User: The target is a UpxY family transcription antiterminator from the Bacteroidota/Chlorobiota group.

Target sequence: MKTSETDELDLFLTDKNGNKSWYALYAKPRSEKKLRDRLVEKGITTYLPLQKQLRQWSDRKKWVEEPIFRGYIFVKASEKDFQSILNTPGTVNFVRFGGKPAQVDASQLEAVHRIINYADHYDVDDIDFAKGEKVRIDFGSLKGIEGEWISWRGHKRVAVQIHQLGRLLAVEVPAAHVVKVGSETLDTRHKT

Starting binder: YNYFTEEDYRFLREYHKEMDELFEEVLKLEEKMENGEDKEEYKEEYERIMNSEEYMEKFQRFMEMHDEIQERRRRRRLEAEQ

The two are predicted to dock like this:
Amino acid sequence: MKTSETDELDLFLTDKNGNKSWYALYAKPRSEKKLRDRLVEKGITTYLPLQKQLRQWSDRKKWVEEPIFRGYIFVKASEKDFQSILNTPGTVNFVRFGGKPAQVDASQLEAVHRIINYADHYDVDDIDFAKGEKVRIDFGSLKGIEGEWISWRGHKRVAVQIHQLGRLLAVEVPAAHVVKVGSETLDTRHKT
Amino acid sequence: YNYFTEEDYRFLREYHKEMDELFEEVLKLEEKMENGEDKEEYKEEYERIMNSEEYMEKFQRFMEMHDEIQERRRRRRLEAEQ
């Protein structure tokens, strides 16, 4: 087992003090990395998921890291930090849910981190109205990640939805590594 | 369920498409400036886009609509769970 994987997962551990949560920010496009650096310099725990892209640069190709969620970045913060975050150049505003800064589950961000570092193939796309069966990855480097078993461009994928952004990650996983999550009772859907 | 409606999804998809287009437009200008085409018109266009009042107003309007979508989704979830 890799010790670096354990160190990477420490970023998403539940805050033992209970006073900080993960939030999504709207970042000025093409300023995401600069915003990350400014926030980190202020001591604000920040996560900017990046993917490598091969770009034509001058007269040769260059590998660069580009944001997976363009115009978004994540911070782990408490309300005392909000004004400092908003005053940081490159921050446009918090993503909001119910009129308040939208909290993002650490487990969702952990899933994003593990997918982009350990999955053979994944895609980013917009959240879809269509539904799939709830599943869990039960083997391999992505073990424990939950999502929906969907058909994506003619292939079966596990989709991890990030509702606060309206985005998903679709990851290719062997079907043998995927198990159905037991259905929750549906009685709550009959209450109104 | 994620409790988005088809209309919510369509709006978010349109927004993300516009963001992708803006991102690529700015990236192309950055590549031209880096590739040694030190033309003032590219720098001026980059600054115009990055500082555009029209762009920022559109972005603010999107954030307001996104908030409404999330609030409506929240209400639908609460109603379904009662």

Advisor: Every structure and binding outcome here is predicted, not measured.

User: The first candidate is Phe4→Val/Phe23→Leu/Glu71→Arg/Gln82→Phe. Binder Phe4 rests on target Ile127 and His163, and Phe23 on Arg30, Pro67 and Arg70. What happens?

Advisor: The modelled interaction gets weaker, so the start remains the running best. Val4 only grazes target Phe129, while Leu23 meets Pro29, Arg30 and Arg70. Losing aromatic surface may hurt, though no substitution is isolated.

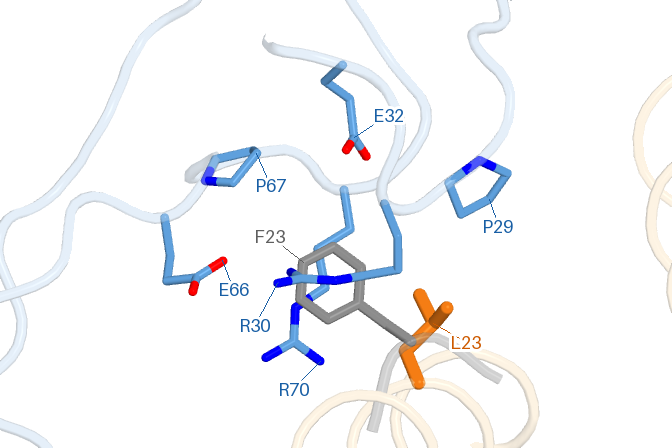
Phe23→Leu near target Pro29, Arg30 and Arg70, with the old side chain gray, the new orange and target residues blue. Dashes in these pictures mark polar contacts in a single prediction; the text counts only contacts that most of the models share.

User: What about Asp20→Glu? In the binder's first helix, Asp20 forms a salt bridge with target Arg70.

Advisor: The modelled interface improves, making this the running best. Glu20 keeps the bridge and also lies against Arg70, probably thanks to its extra methylene.

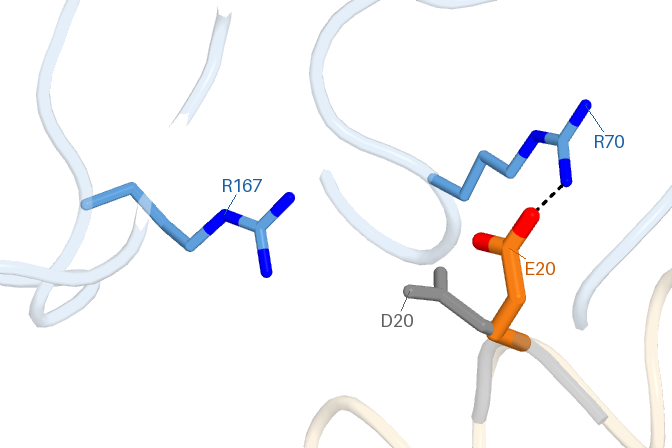
Asp20→Glu beside target Arg70 and Arg167.

User: And Glu24→His/Tyr46→Ile/Met50→Glu/His66→Asn? Glu24 pairs with target Arg70, Tyr46 brushes Ser31, Met50 touches Lys28, and His66 hydrogen-bonds to Tyr26 and Gln164's backbone.

Advisor: The modelled interaction gets much weaker. Asn66 preserves those bonds and Glu50 pairs with target Arg30, but His24 and Ile46 lack stable partners. Losing Glu24's salt bridge may contribute.

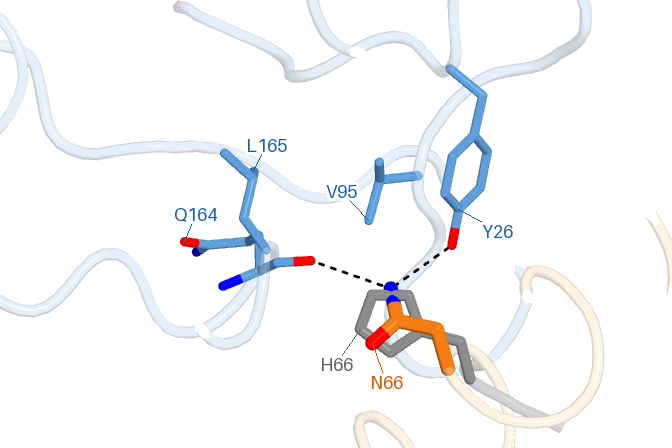
His66→Asn near target Tyr26, Gln164 and Leu165.

User: How does Glu20→Trp fare, replacing that partner of target Arg70?

Advisor: The modelled interface deteriorates sharply, and the binder cannot be placed reliably. A bulky, neutral ring presumably suits this arginine less than a flexible acid does.

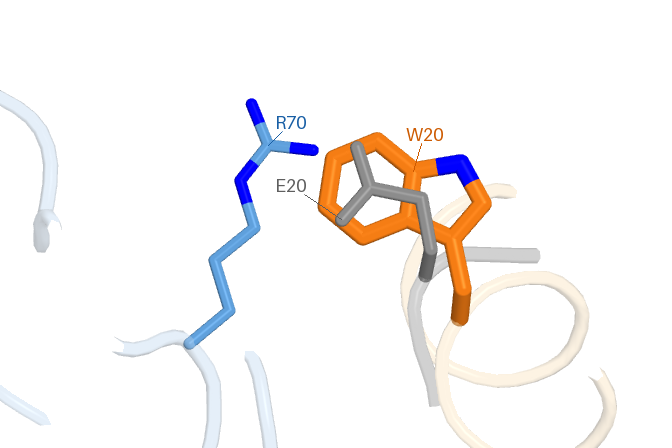
Glu20→Trp by target Arg70, overlaid on the earlier design's pose.

User: Take Phe23→Glu/Gln70→Phe. Phe23 covers target Pro29, Arg30, Glu32 and Arg70; Gln70, in the third helix, touches Phe97 and bonds to His163's backbone.

Advisor: The modelled interaction gets far weaker. Glu23 pairs with target Arg70 but leaves the rest of that patch, and Phe70 meets Phe97, His163 and Gln164 without the hydrogen bond. Either loss could matter.

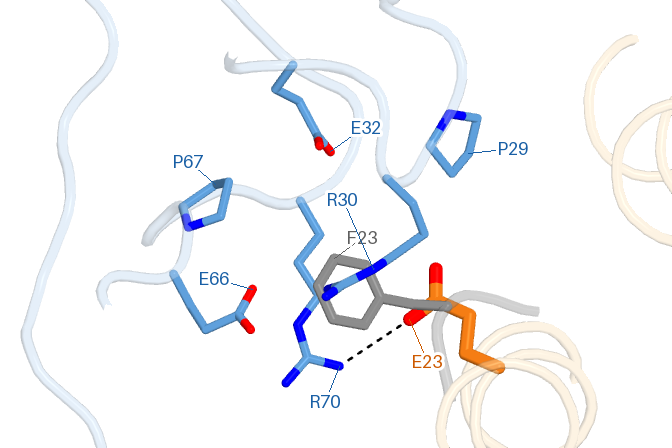
Phe23→Glu near target Pro29, Arg30 and Arg70.

User: What of Tyr1→Ser/Arg74→Tyr? Tyr1 skims target Glu148, and Arg74 has no lasting partner in the running best.

Advisor: The modelled interaction gets stronger, and both substitutions carry forward. Ser1 sits free, while Tyr74 lies on target Phe97 and Gly98. That aromatic packing is the likelier cause, although it is not tested alone.

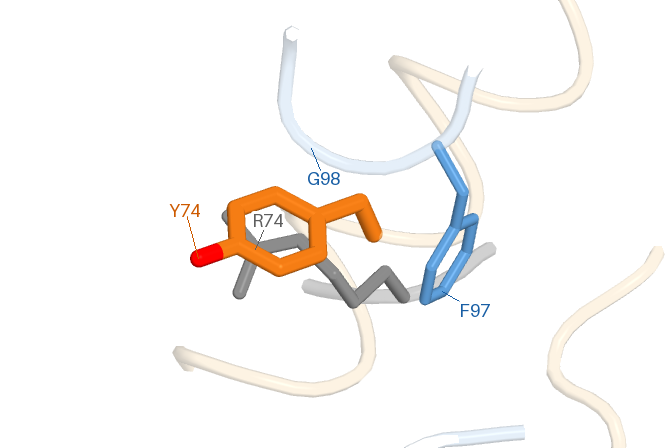
Arg74→Tyr beside target Phe97 and Gly98.

User: And Leu12→Asp? Leu12 lightly touches target Asp126, Ile127 and Gly166.

Advisor: The modelled interface deteriorates badly. Asp12 sits near target Asp126, and binder Phe4 and Tyr9 lose contact with Ile127. Charge repulsion plausibly unsettles this region.

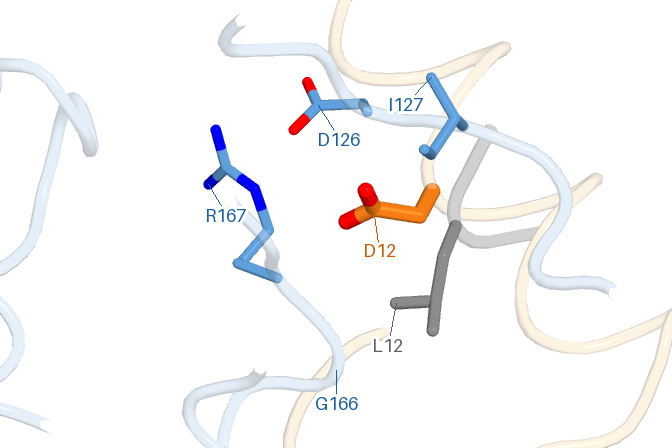
Leu12→Asp near target Asp126 and Ile127.

User: Consider Phe4→Tyr/Leu12→Val/Tyr46→Trp/Tyr55→Leu. Phe4, in the N-terminal loop, rests on target Ile127 and His163; Leu12 grazes Asp126, Tyr46 grazes Arg30, and Tyr55 contacts and hydrogen-bonds to Pro29.

Advisor: The modelled interface improves, and this becomes the running best. Tyr4 lies against target His163 and Gly166 and bonds to their backbones. Val12 makes only light contact, and Trp46 and Leu55 none that persists. The added hydroxyl may anchor the loop, but credit belongs to the set.

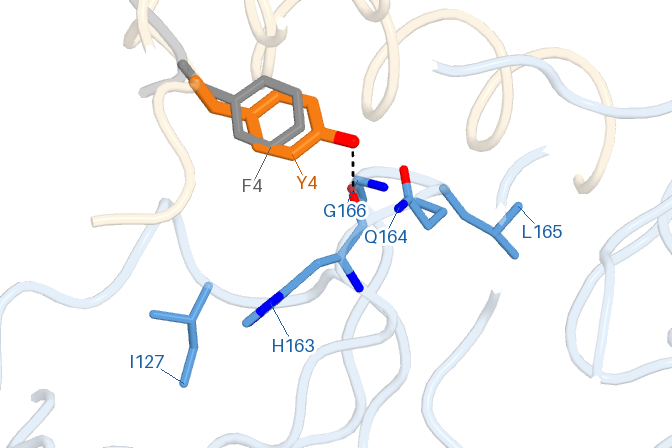
Phe4→Tyr near target His163 and Gly166.

User: What follows from Val26→Leu/Gln70→Asn? Val26 brushes target Arg30, and Gln70 touches Phe97.

Advisor: The modelled interaction gets weaker. Leu26 presses on target Arg30 and Asn70 adds bonds to the Arg96 and Gln164 backbones, yet binder Tyr9 loses its bond to Gln161. Local gains may come at a cost elsewhere.

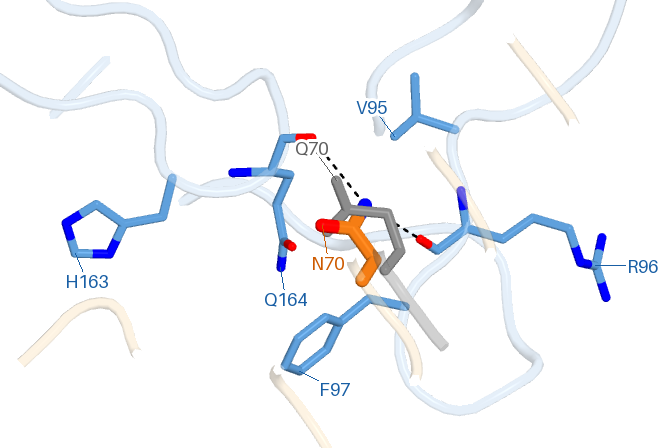
Gln70→Asn near target Arg96, Phe97 and Gln164.

User: How about Tyr4→Ile/Arg73→Tyr? Tyr4 bonds to target His163 and Gly166; Arg73 touches Phe97 and bonds to Gln164.

Advisor: A large deterioration of the modelled interface follows. Both new residues meet target Phe129 instead, and binder Asn2 and Tyr9 lose their bonds to Gln161. Nonpolar contact apparently cannot replace this polar network.

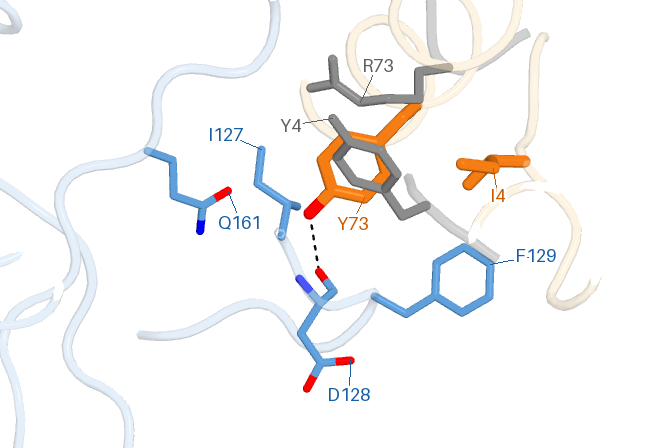
Arg73→Tyr and Tyr4→Ile near target Phe129 and Gln161, with the old binder overlaid on the new pose.

User: What does Phe23→Glu do alone? The ring currently covers target Pro29, Arg30 and Arg70.

Advisor: The modelled interaction gets much weaker. Glu23 forms salt bridges with both arginines, but leaves target Pro29 and approaches the like-charged Glu66, and the binder shifts. This site seems to need a broad nonpolar face more than a charge.

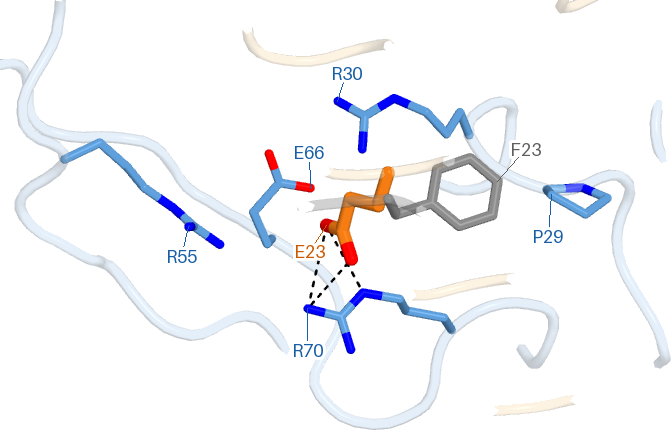
Phe23→Glu among target Pro29, Arg30, Glu66 and Arg70.

User: And Tyr9→Lys? Tyr9 rests on target Phe129 and Gly166 and hydrogen-bonds to Gln161.

Advisor: The modelled interface deteriorates. Lys9 touches target Ile127 instead, and binder His16 parts from Tyr72. Tyrosine's combination of ring and hydroxyl probably fits better.

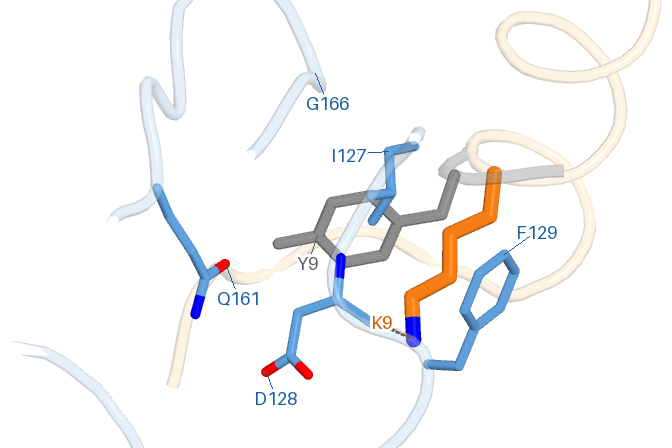
Tyr9→Lys near target Ile127, Phe129 and Gln161.

User: Take Tyr9→Trp/Val26→Ile/Leu27→Met/Glu31→Gln. Tyr9 bonds to target Gln161, Val26 skims Arg30, Leu27 touches Arg55 and Glu66, and Glu31 meets Trp57 and Ser58.

Advisor: Here the modelled interaction gets weaker. Ile26 and Met27 reach target Arg30, and Gln31 stays on Trp57. Trp9 touches Phe129 but bonds to Ile127's backbone rather than Gln161, one possible cause among several.

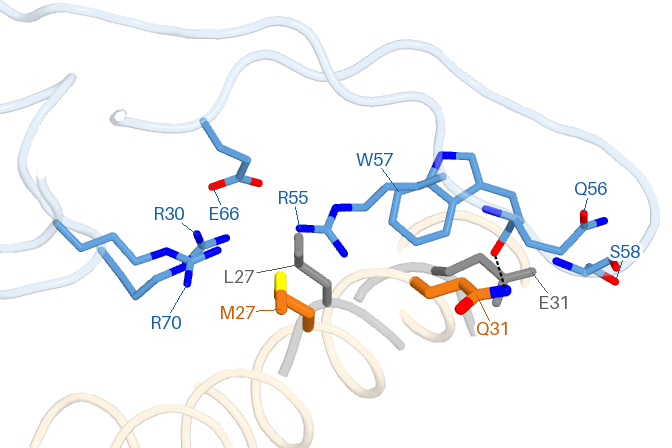
Leu27→Met and Glu31→Gln near target Arg30, Arg55 and Trp57.

User: What about Asn2→Phe/Glu20→Leu/Glu30→Gln/Lys32→Leu? Asn2 bonds to target Gln161 and touches His163, Glu20 and Glu30 pair with Arg70 and Arg30, and Lys32 grazes Trp57.

Advisor: The modelled interface deteriorates. The binder shifts, with Phe2 moving to target Phe129 and Ala130. Leu20 still touches Arg70 and Gln30 meets Trp57, but their salt bridges are gone, which likely contributes.

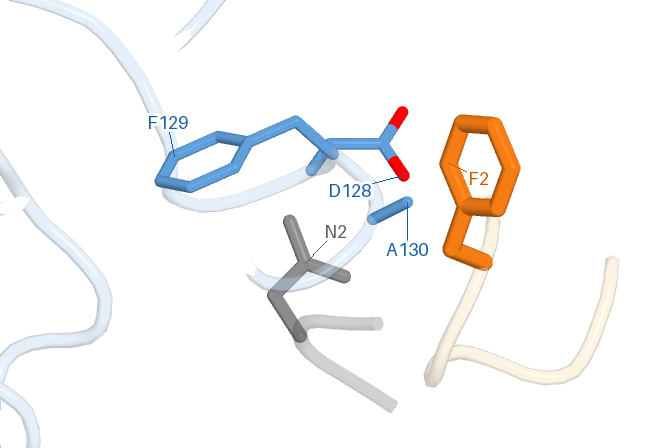
Asn2→Phe near target Asp128, Phe129 and Ala130, with the old binder overlaid on the new pose.

User: And Phe23→Glu/Arg48→Ala? Phe23 sits on target Pro29 and the nearby arginines; Arg48 has no regular partner.

Advisor: The modelled interaction gets far weaker. Ala48 stays clear, while Glu23 again pairs with the arginines near target Glu66 and the binder moves. This resembles Phe23→Glu alone, suggesting that substitution dominates.

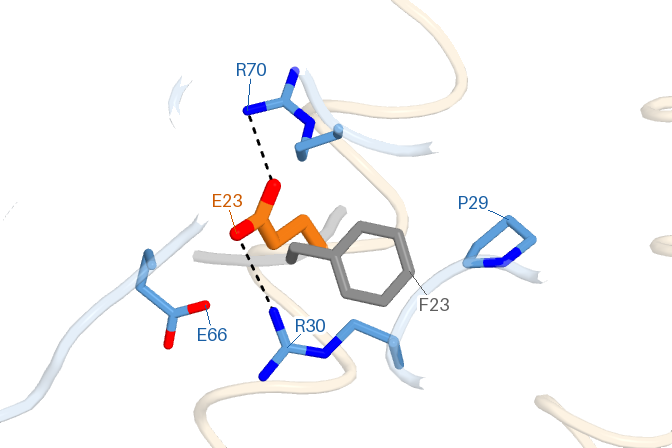
Phe23→Glu beside target Arg30, Glu66 and Arg70.

User: How does Phe23→Glu/Gln70→Asn compare? Phe23 covers the target's Pro29 patch, and Gln70 touches Phe97.

Advisor: The modelled interface deteriorates relative to the running best, though less than with Phe23→Glu alone. Glu23 bridges to target Arg30 and Arg70, and Asn70 bonds to the Arg96 and Gln164 backbones, perhaps partly offsetting the missing ring.

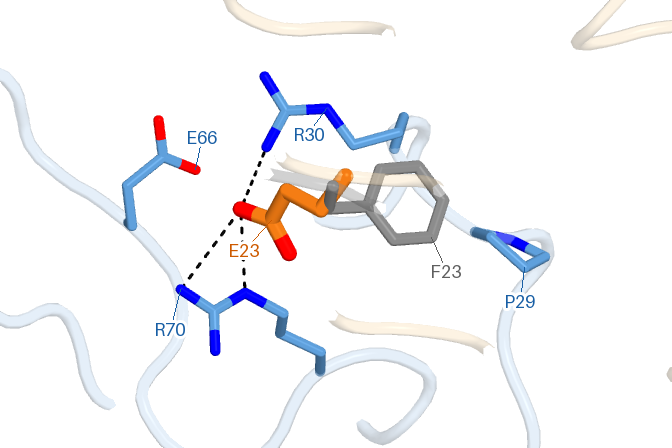
Phe23→Glu near target Pro29, Arg30 and Arg70.

User: What about Asn2→Lys? Asn2 bonds to target Gln161 and rests on His163.

Advisor: The modelled interaction gets much weaker. Lys2 scarcely reaches target His163, and both it and binder Tyr9 lack a bond to Gln161. A short amide may help organize this loop.

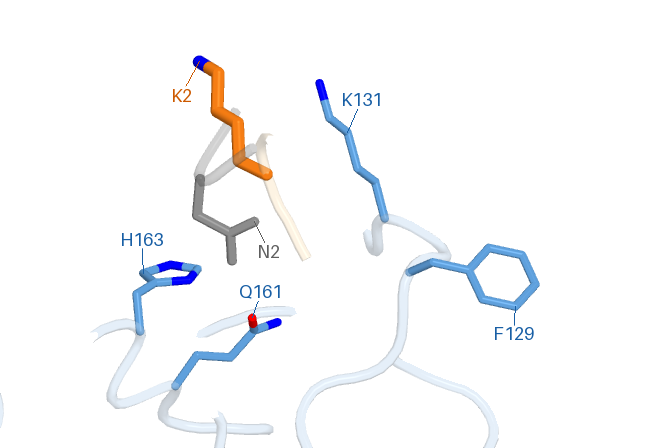
Asn2→Lys near target Gln161 and His163.

User: Which design is best overall, and what does this target want?

Advisor: The best carries Tyr1→Ser/Phe4→Tyr/Leu12→Val/Asp20→Glu/Tyr46→Trp/Tyr55→Leu/Arg74→Tyr. Its interface is confidently predicted, and its modelled interaction is much stronger than the start's.

Final binder: SNYYTEEDYRFVREYHKEMEELFEEVLKLEEKMENGEDKEEYKEEWERIMNSEELMEKFQRFMEMHDEIQERRYRRRLEAEQ

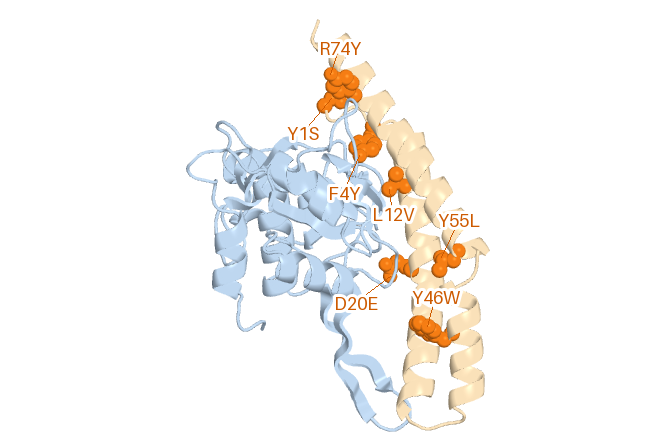
The final complex, with the target pale blue, the binder pale orange and side chains that differ from the start as orange spheres.

The predictions favor a short amide at binder position 2 and tyrosines at 4 and 9, hydrogen-bonding around target Gln161, His163 and Gly166. They favor glutamate at 20 against target Arg70, and phenylalanine at 23 across Pro29, Arg30 and Arg70. With less certainty, because these changed only in combination, they favor acids at 24 and 30 facing target arginines, and Arg73 and Tyr74 against target Phe97.

They disfavor an acid at binder position 12 or 23, lysine at 2 or 9, and tryptophan at 20. Even a new salt bridge can be a poor trade for a well-seated ring.